Q: This site on a phosphoglycerate mutase family protein from Butyrivibrio proteoclasticus mixes methionines and aromatic rings with charged side chains. How can a minibinder cover the greasy parts while satisfying the polar ones?

The target sequence is: MGLVFYEKNREDIMKIYFARHGQTDWNILRKVQGTTDIPLNETGMLQANELCQYLQDNHISFAKIYTSYQIRARQTAQIIDWHFHTGFEVVNGLEEMNLGLFEALDNILEQYDTSSDQNLLIISHGAVIMTLIAMNNNIPFEQSHTIAVENARPIEFTIEELYEIKRRLN

The starting binder, our first template, is: MDWLELLKELTGEDNERRRRRIYAAVQFVAKLWGYELTEETFPELLSAVLIMFKDDDYFDDDDDQ

Backbone model:
């Protein structure tokens, strides 16, 4: 067994938790009223509370919540913030399937000592989280649609894992 | 190749902003997974992207364009 004592364990490094916003009634409200920003439905609010319970039950702590700008994401962040009292902030790009996602992440991380064990919670979207999971686990694109992203379960990443995915864009 | 025009023909999507968001997602996926966009790969990637994002209504615009 080698001596590797200067490296931090996963528990001791900064983690970024991604969680999907709660459910909405997109098809009904968008098609009938032309509304572009649809709030959580009743199931979506229950899902946000289940996410909050999961975070508490698993002793997941974080310094702040960041969310995409959509009402459904902000409501999810607000529900969690009612219990955690960290505050939350809207950051444009967290919903994007393009380079803007990583630009948003870079802007967030500029505010933190990334060598610390402070964690962050990001409220985002199923497709974004599914893509990050697939990339992080080297899942072929043809199989990635089978990845289930539950509305009540955060997904943990390290900064190194996220930047390794970003490097594929270069 | 005019990928936006091909996308319109394949999906029937009349909203230009939605077409551009779908196309941007296809480009992003292609770059992450190392696909080249060709007449053979584009329809398959497009179909998979539409399936992949369906649950969140990701491609529905925030504005009425």
């Amino acid at each position: 067994m080698g001596l590797v004592f200067y490296e931090k364990n996963r528990e001791d490094i900064m983690k970024i938790y991604f969680a999907r916003h709660g459910q909405t009634d997109w098809n009904i409200l968008r098609k009938v009223q032309g509304t572009t920003d649809i709030p959580l439905n009743e199931t979506g609010m229950l899902q946000a509370n289940e996410l909050c319970q999961y975070l508490q039950d698993n002793h997941i702590s974080f310094a702040k919540i960041y969310t995409s700008y959509q009402i459904r994401a902000r409501q999810t962040a607000q529900i969690i913030d009612w219990h955690f009292h960290t505050g939350f902030e809207v950051v444009n790009g967290l919903e994007e399937m393009n380079l803007g996602l990583f630009e948003a992440l870079d802007n967030i991380l500029e505010q933190y000592d990334t060598s610390s064990d402070q964690n962050l919670l990001i409220i985002s979207h199923g497709a974004v989280i599914m893509t990050l999971i697939a990339m992080n686990n080297n899942i072929p694109f043809e199989q990635s649609h089978t990845i289930a992203v539950e509305n009540a379960r955060p997904i943990e990443f390290t900064i190194e894992e996220l930047y390794e995915i970003k490097r594929r864009l270069n | 190749m005019d990928w936006l025009e091909l996308l319109k023909e394949l999906t029937g999507e009349d909203n230009e902003r939605r077409r551009r968001r779908i196309y941007a997602a296809v480009q992003f996926v292609a770059k992450l997974w190392g696909y080249e966009l060709t007449e053979e790969t584009f329809p398959e990637l497009l179909s998979a992207v539409l399936i992949m994002f369906k649950d969140d209504d990701y491609f529905d615009d925030d504005d009425d364009q």

A: Each variant tests that balance against the template, the best design so far. All structures and binding effects here are computed predictions, not measurements.

Q: What does I51K+D55K do, in the binder's third helix?

A: Predicted affinity is higher, and this becomes the template. D55 only grazes target R20, whereas K55 hydrogen-bonds to the backbone of target H145. Position 51 has no lasting contact before or after. The new bond may help, but the two changes are not tested separately.

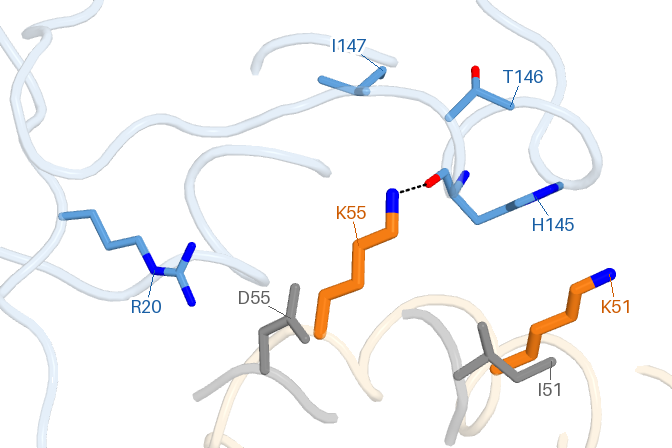
I51K+D55K near target R20, H145 and T146, with old side chains gray, new ones orange and target residues blue. Here and below, any dashes link polar atoms that lie close in one sampled model; the text follows the consensus of the predictions, so the two can differ.

Q: And F28R+Y35P, in the second helix and the following loop?

A: The calculation strongly disfavors it and finds no reliable bound arrangement. In the template, F28 rests on target M97, N98, F102 and L169, while Y35 touches target F141 and hydrogen-bonds to E142. Arginine would bring charge into a mostly nonpolar patch, and proline restricts the backbone. Either could be responsible.

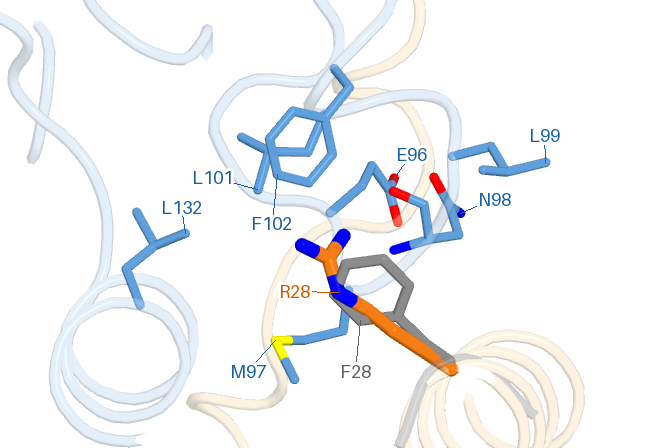
F28R near target M97, N98 and F102, overlaid on the template's pose.

Q: What if the changes stay nonpolar, as in F28I+L32A?

A: This is predicted to be severely damaging, with no dependable placement. F28 and L32 lie a helical turn apart and share target L169, with L32 also covering target M135. Shrinking both probably leaves that surface poorly filled.

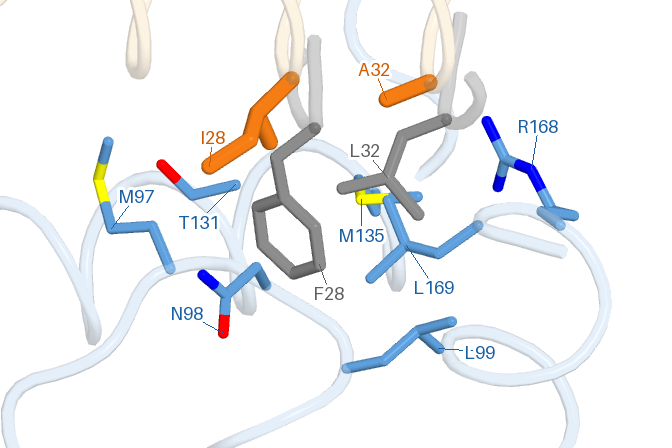
F28I+L32A beside target M97, M135 and L169.

Q: How does R21I+F28M fare?

A: By the model, it is far less likely to bind, and its position is uncertain. Isoleucine cannot keep R21's salt bridge to target E96, and methionine replaces the flat F28 ring with a flexible chain. Their shares of the loss are unknown.

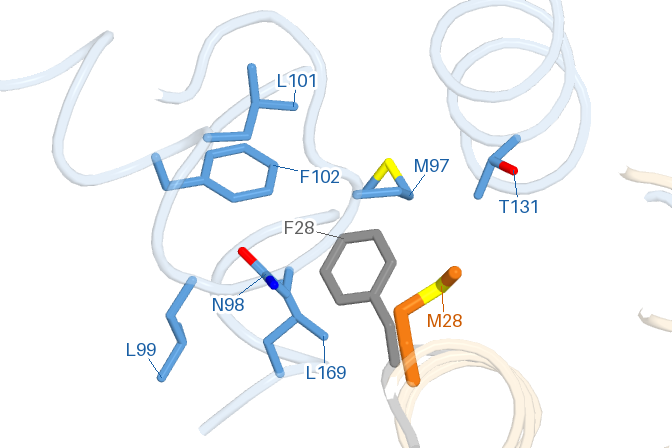
F28M among target M97, N98, F102 and L169.

Q: What about L32I+D63N?

A: Predicted affinity is much lower, with no trustworthy complex. D63, in the binder's tail, only brushes target T36, Y69 and Q70, so suspicion falls on losing L32's fit against target M135 and L169. Isoleucine branches nearer the backbone and suits helices less well, though its effect is not isolated.

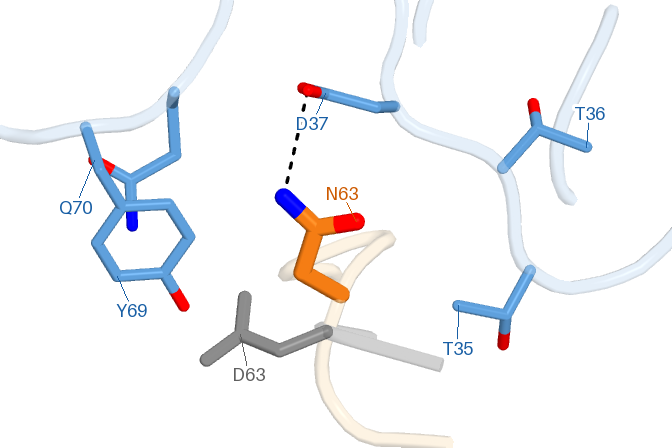
D63N near target T36, Y69 and Q70.

Q: How does F28L+Y35F compare?

A: It is disfavored by the calculation. L28 keeps target M97 but loses N98, F102 and L169. F35 still lies against target F141, without the hydroxyl that bonded to E142. The reduced coverage at 28 is a plausible cause.

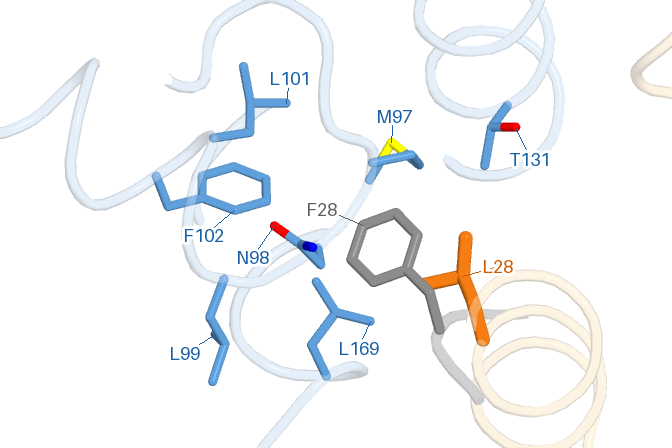
F28L beside target M97, N98, F102 and L169.

Q: What happens with K31Y+Y58N?

A: The pair is predicted to be very damaging, and no convincing pose emerges. K31, in the second helix, only skims target R168 and L169, where a bulky ring might not fit. In the tail, the change removes Y58, which contacts target M97 and A127 and hydrogen-bonds to the M97 backbone. Neither change can be blamed alone.

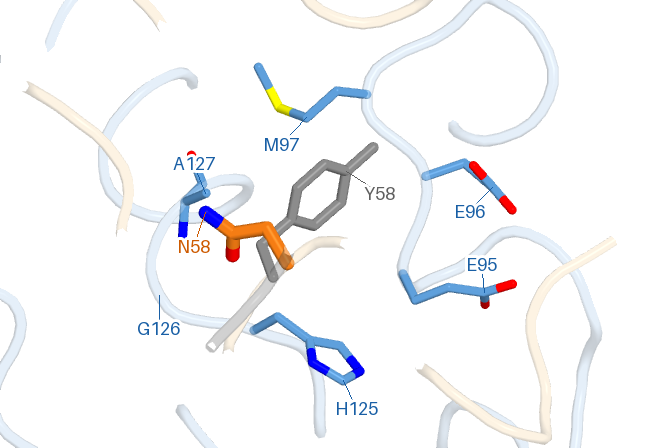
Y58N near target M97, H125 and A127, overlaid on the template's pose.

Q: And A48T by itself, in the third helix?

A: This is predicted to be advantageous and is carried forward. Both alanine and threonine touch target F141. Threonine may fill the space better, but the contacts do not explain the gain: some even disappear, including binder Y35's hydrogen bond to target E142.

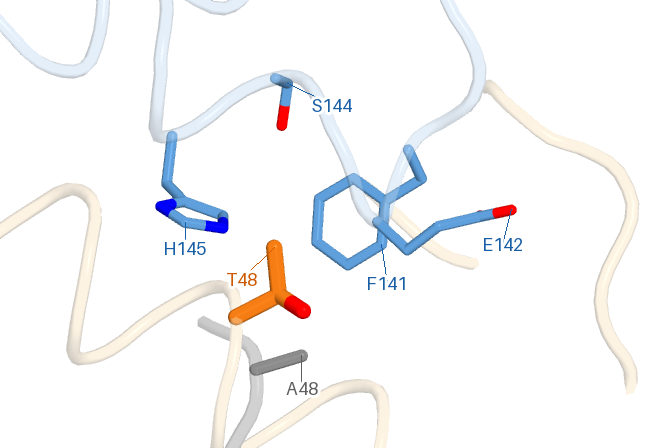
A48T beside target F141, S144 and H145.

Q: What does Y35F+Y58N do on that template?

A: The calculation favors it, making it the new template. Y35 now makes only glancing contact with target F141 and E142, whereas F35 settles against F141. N58 trades tyrosine's contacts with target M97 for packing and a hydrogen bond with target H125. Both changes appeared earlier in losing pairs, so a pair's result need not describe each member.

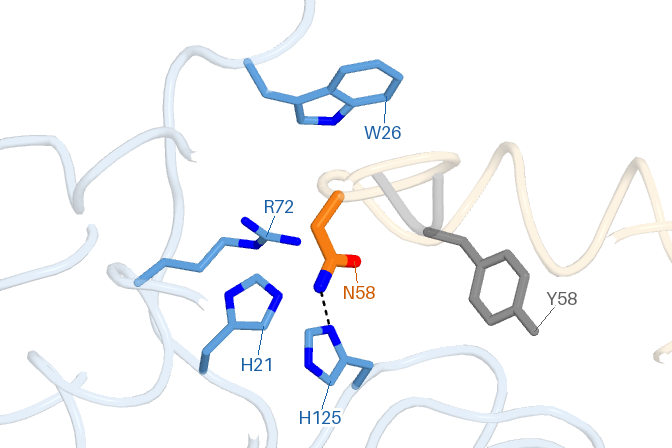
Y58N near target H21, W26 and H125, with the old binder overlaid on the new pose.

Q: How about L32R+K51D?

A: The model makes binding far less likely and cannot place the binder reliably. L32 covers target M135 and L169, and its backbone hydrogen-bonds to target R168. Arginine would put charge on that greasy surface, near another positive group. Meanwhile, the short aspartate may lose the contact K51 now makes with target H145.

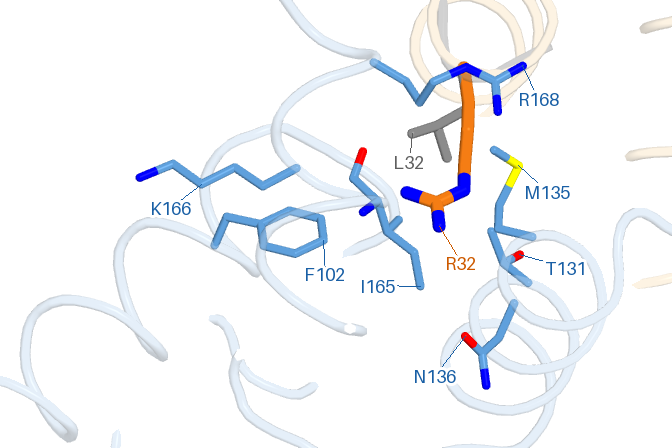
L32R near target M135, I165 and R168, overlaid on the template's pose.

Q: What comes of A25Y+F28H+W33M+N58Q?

A: Predicted affinity falls sharply, and the pose is unresolved. In the second helix, A25 sits against target M97, where tyrosine may crowd, and histidine makes position 28 more polar. Methionine gives up W33's broad contact with target T131, A134, M135, P140, F141 and S144, plus its hydrogen bond to the I139 backbone. Glutamine lengthens the side chain that meets target H125. No single cause can be picked out.

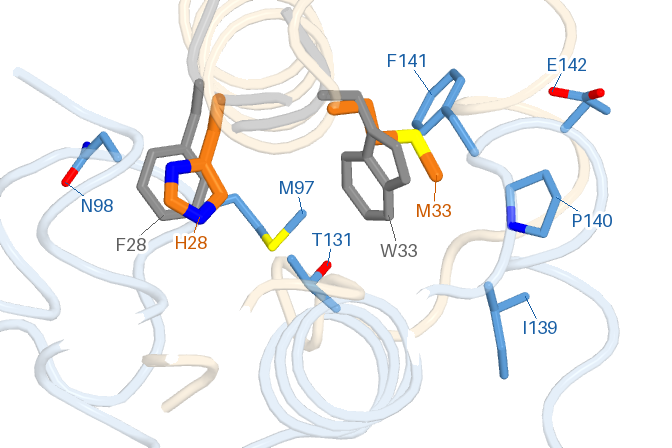
F28H+W33M near target M97, T131, I139 and F141, overlaid on the template's pose.

Q: And L32D alone?

A: It is strongly disfavored by the calculation, leaving no credible complex. Here the loss belongs to one position. Aspartate is short, charged and costly to strip of water, so it probably cannot replace leucine against target M135 and L169, even with target R168 nearby.

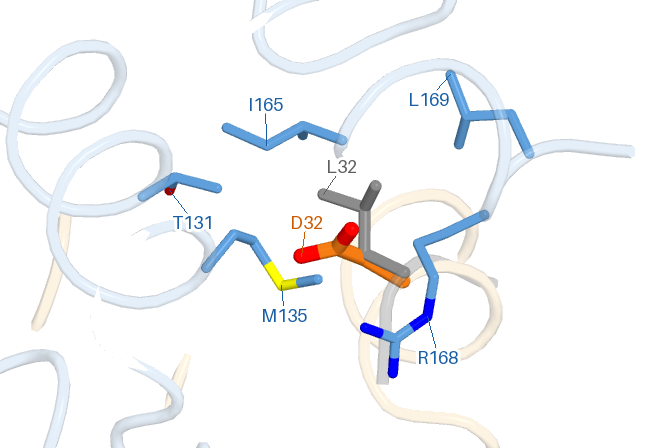
L32D near target M135, R168 and L169, overlaid on the template's pose.

Q: What does T48I do?

A: The prediction is that it is highly damaging. T48 touches target F141 and H145 in this template, but I48 keeps only F141, and the binder shifts. Binder K55 loses its hydrogen bond to the target H145 backbone, and binder D56 loses its hold on target G126. Replacing a hydroxyl with a larger nonpolar group seems to disturb contacts well beyond the change.

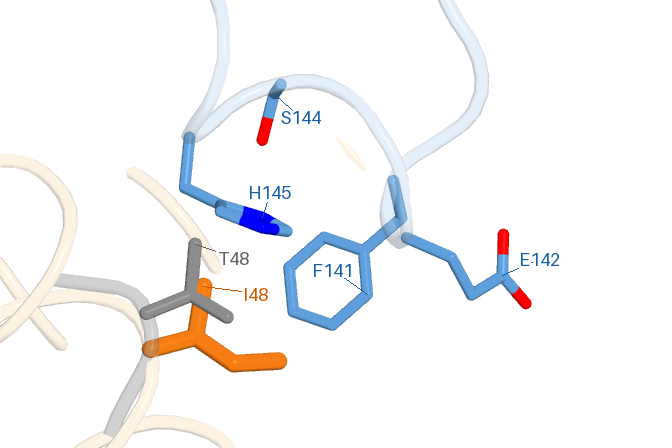
T48I beside target F141, S144 and H145.

Q: How does F28L+D57N turn out?

A: It is less likely to bind, by the model. L28 reaches target M97 and N98 but misses F102 and L169. In the tail, neutral N57 gives up aspartate's salt bridge to target R20 and finds no stable partner. Both losses may contribute.

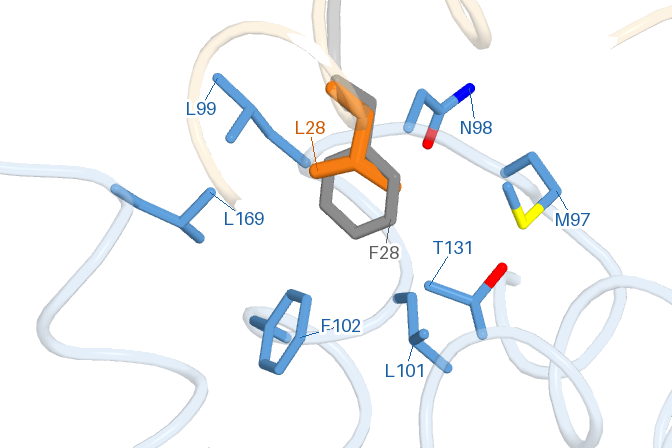
F28L near target M97, N98, F102 and L169.

Q: What about W33L+F59V?

A: Predicted affinity is far lower, without a well-defined pose. Leucine lacks both tryptophan's breadth and the ring NH that can bond to the target I139 backbone. In the tail, valine removes the F59 ring that lies against target W26. The two effects cannot be separated.

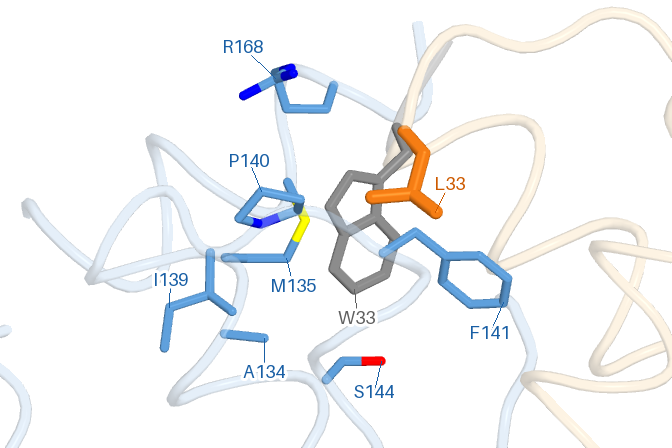
W33L near target M135, I139 and F141, overlaid on the template's pose.

Q: And F28L+F59L?

A: The calculation heavily disfavors this pair and gives no secure placement. Leucine replaces both the ring on the target's M97 and F102 patch and the ring on target W26. The other F28L variants lose less, which suggests that F59 matters too, although it is never changed alone.

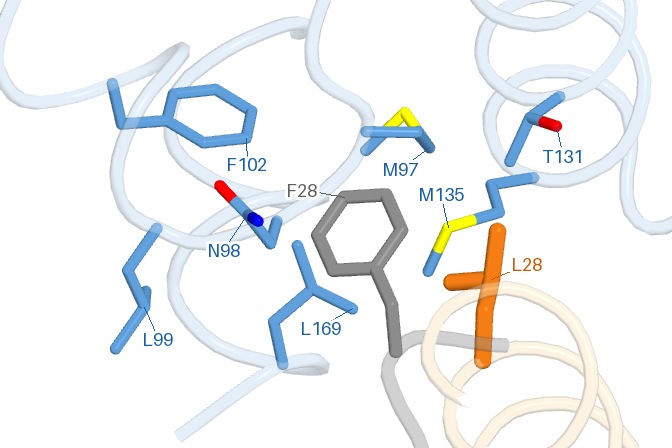
F28L among target M97, F102 and L169.

Q: What is the result of T48E+N58Y?

A: It is predicted to be damaging. E48 keeps target F141 but loses H145, as does binder K51. Y58 leaves target H125 to pack against E96 and M97 and hydrogen-bond with both. Since tyrosine finds new partners, the longer, charged side chain at 48 is the likelier problem.

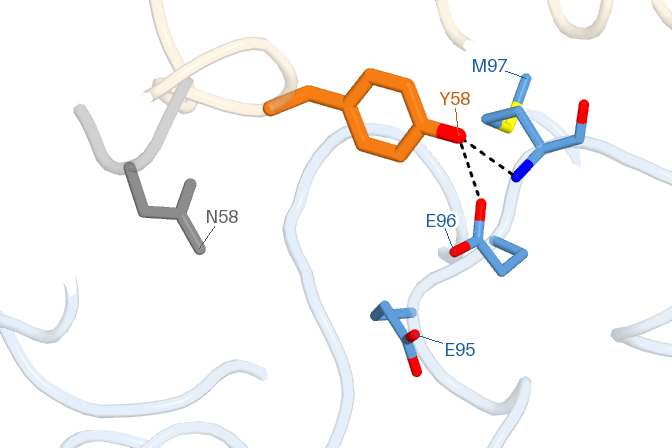
N58Y near target E95, E96 and M97, with the old binder overlaid on the new pose.

Q: How does K8E+F53I+N58Y+D61G do?

A: By the model it is more likely to bind, so it becomes the template. Position 8, in the first helix, has no lasting target contact either way. In the third helix, I53 loses phenylalanine's contacts with target M97 and A127, while Y58 moves from target H125 to M97 and bonds to its backbone. G61 gives up aspartate's salt bridge to target R72 and only grazes T36, but binder D60 gains a backbone hydrogen bond to R72. Glycine may let the tail settle differently, though no single change earns the credit.

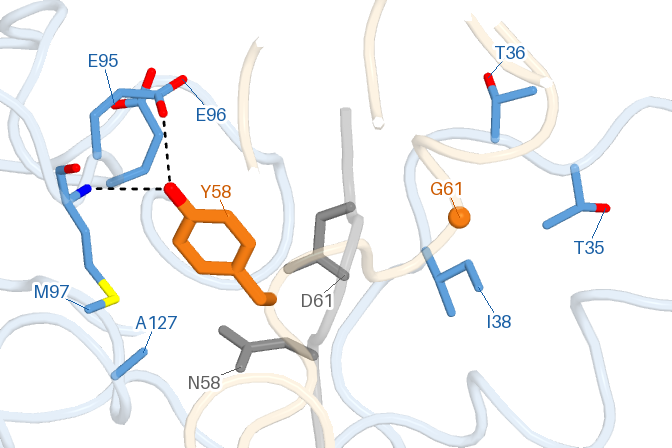
N58Y+D61G near target T36, E96 and M97, with the old binder overlaid on the new pose.

Q: Which design is best overall?

A: That last template, whose predicted affinity is far higher than the starting binder's and whose interface is modelled with confidence. It carries K8E+Y35F+A48T+I51K+F53I+D55K+D61G, with position 58 back at tyrosine.

Its sequence is: MDWLELLEELTGEDNERRRRRIYAAVQFVAKLWGFELTEETFPELLSTVLKMIKKDDYFDGDDDQ

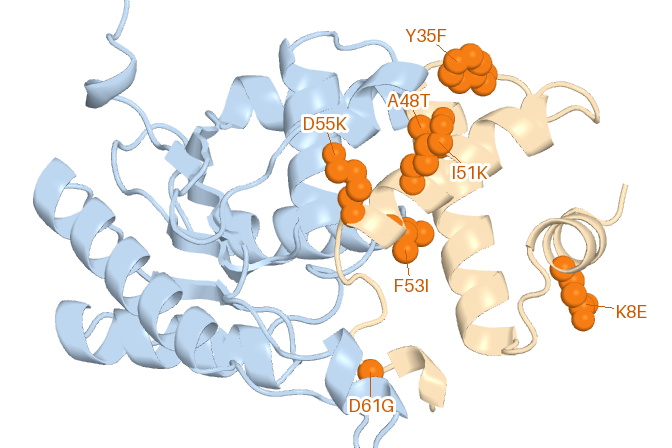
The whole final complex, with the target pale blue, the binder pale orange and side chains that differ from the start as orange spheres.

Q: What does this target want from a binder?

A: The predictions favor a closely fitted nonpolar face on the second helix: F28 against target M97 and F102, L32 against M135 and L169, and W33 spanning T131 to F141 while bonding to the I139 backbone. Every variant that alters one of these is disfavored, though only L32D is tested alone. Binder V29, F35, L45 and T48 gather around target F141, and at 48 threonine is preferred to alanine or isoleucine.

Around that core, the favored design pairs binder R21 with target E96, binder D56 and D57 with target R20, and binder D60 with target R72. Its K51 and K55 meet target H145. Position 58 accepts tyrosine toward target M97 or asparagine toward target H125, depending on the accompanying changes.

The predictions argue against charge at 32 and more bulk at 48 and, less directly, against replacing the rings at 28, 33 and 59 or removing the salt bridges from 21 and 57.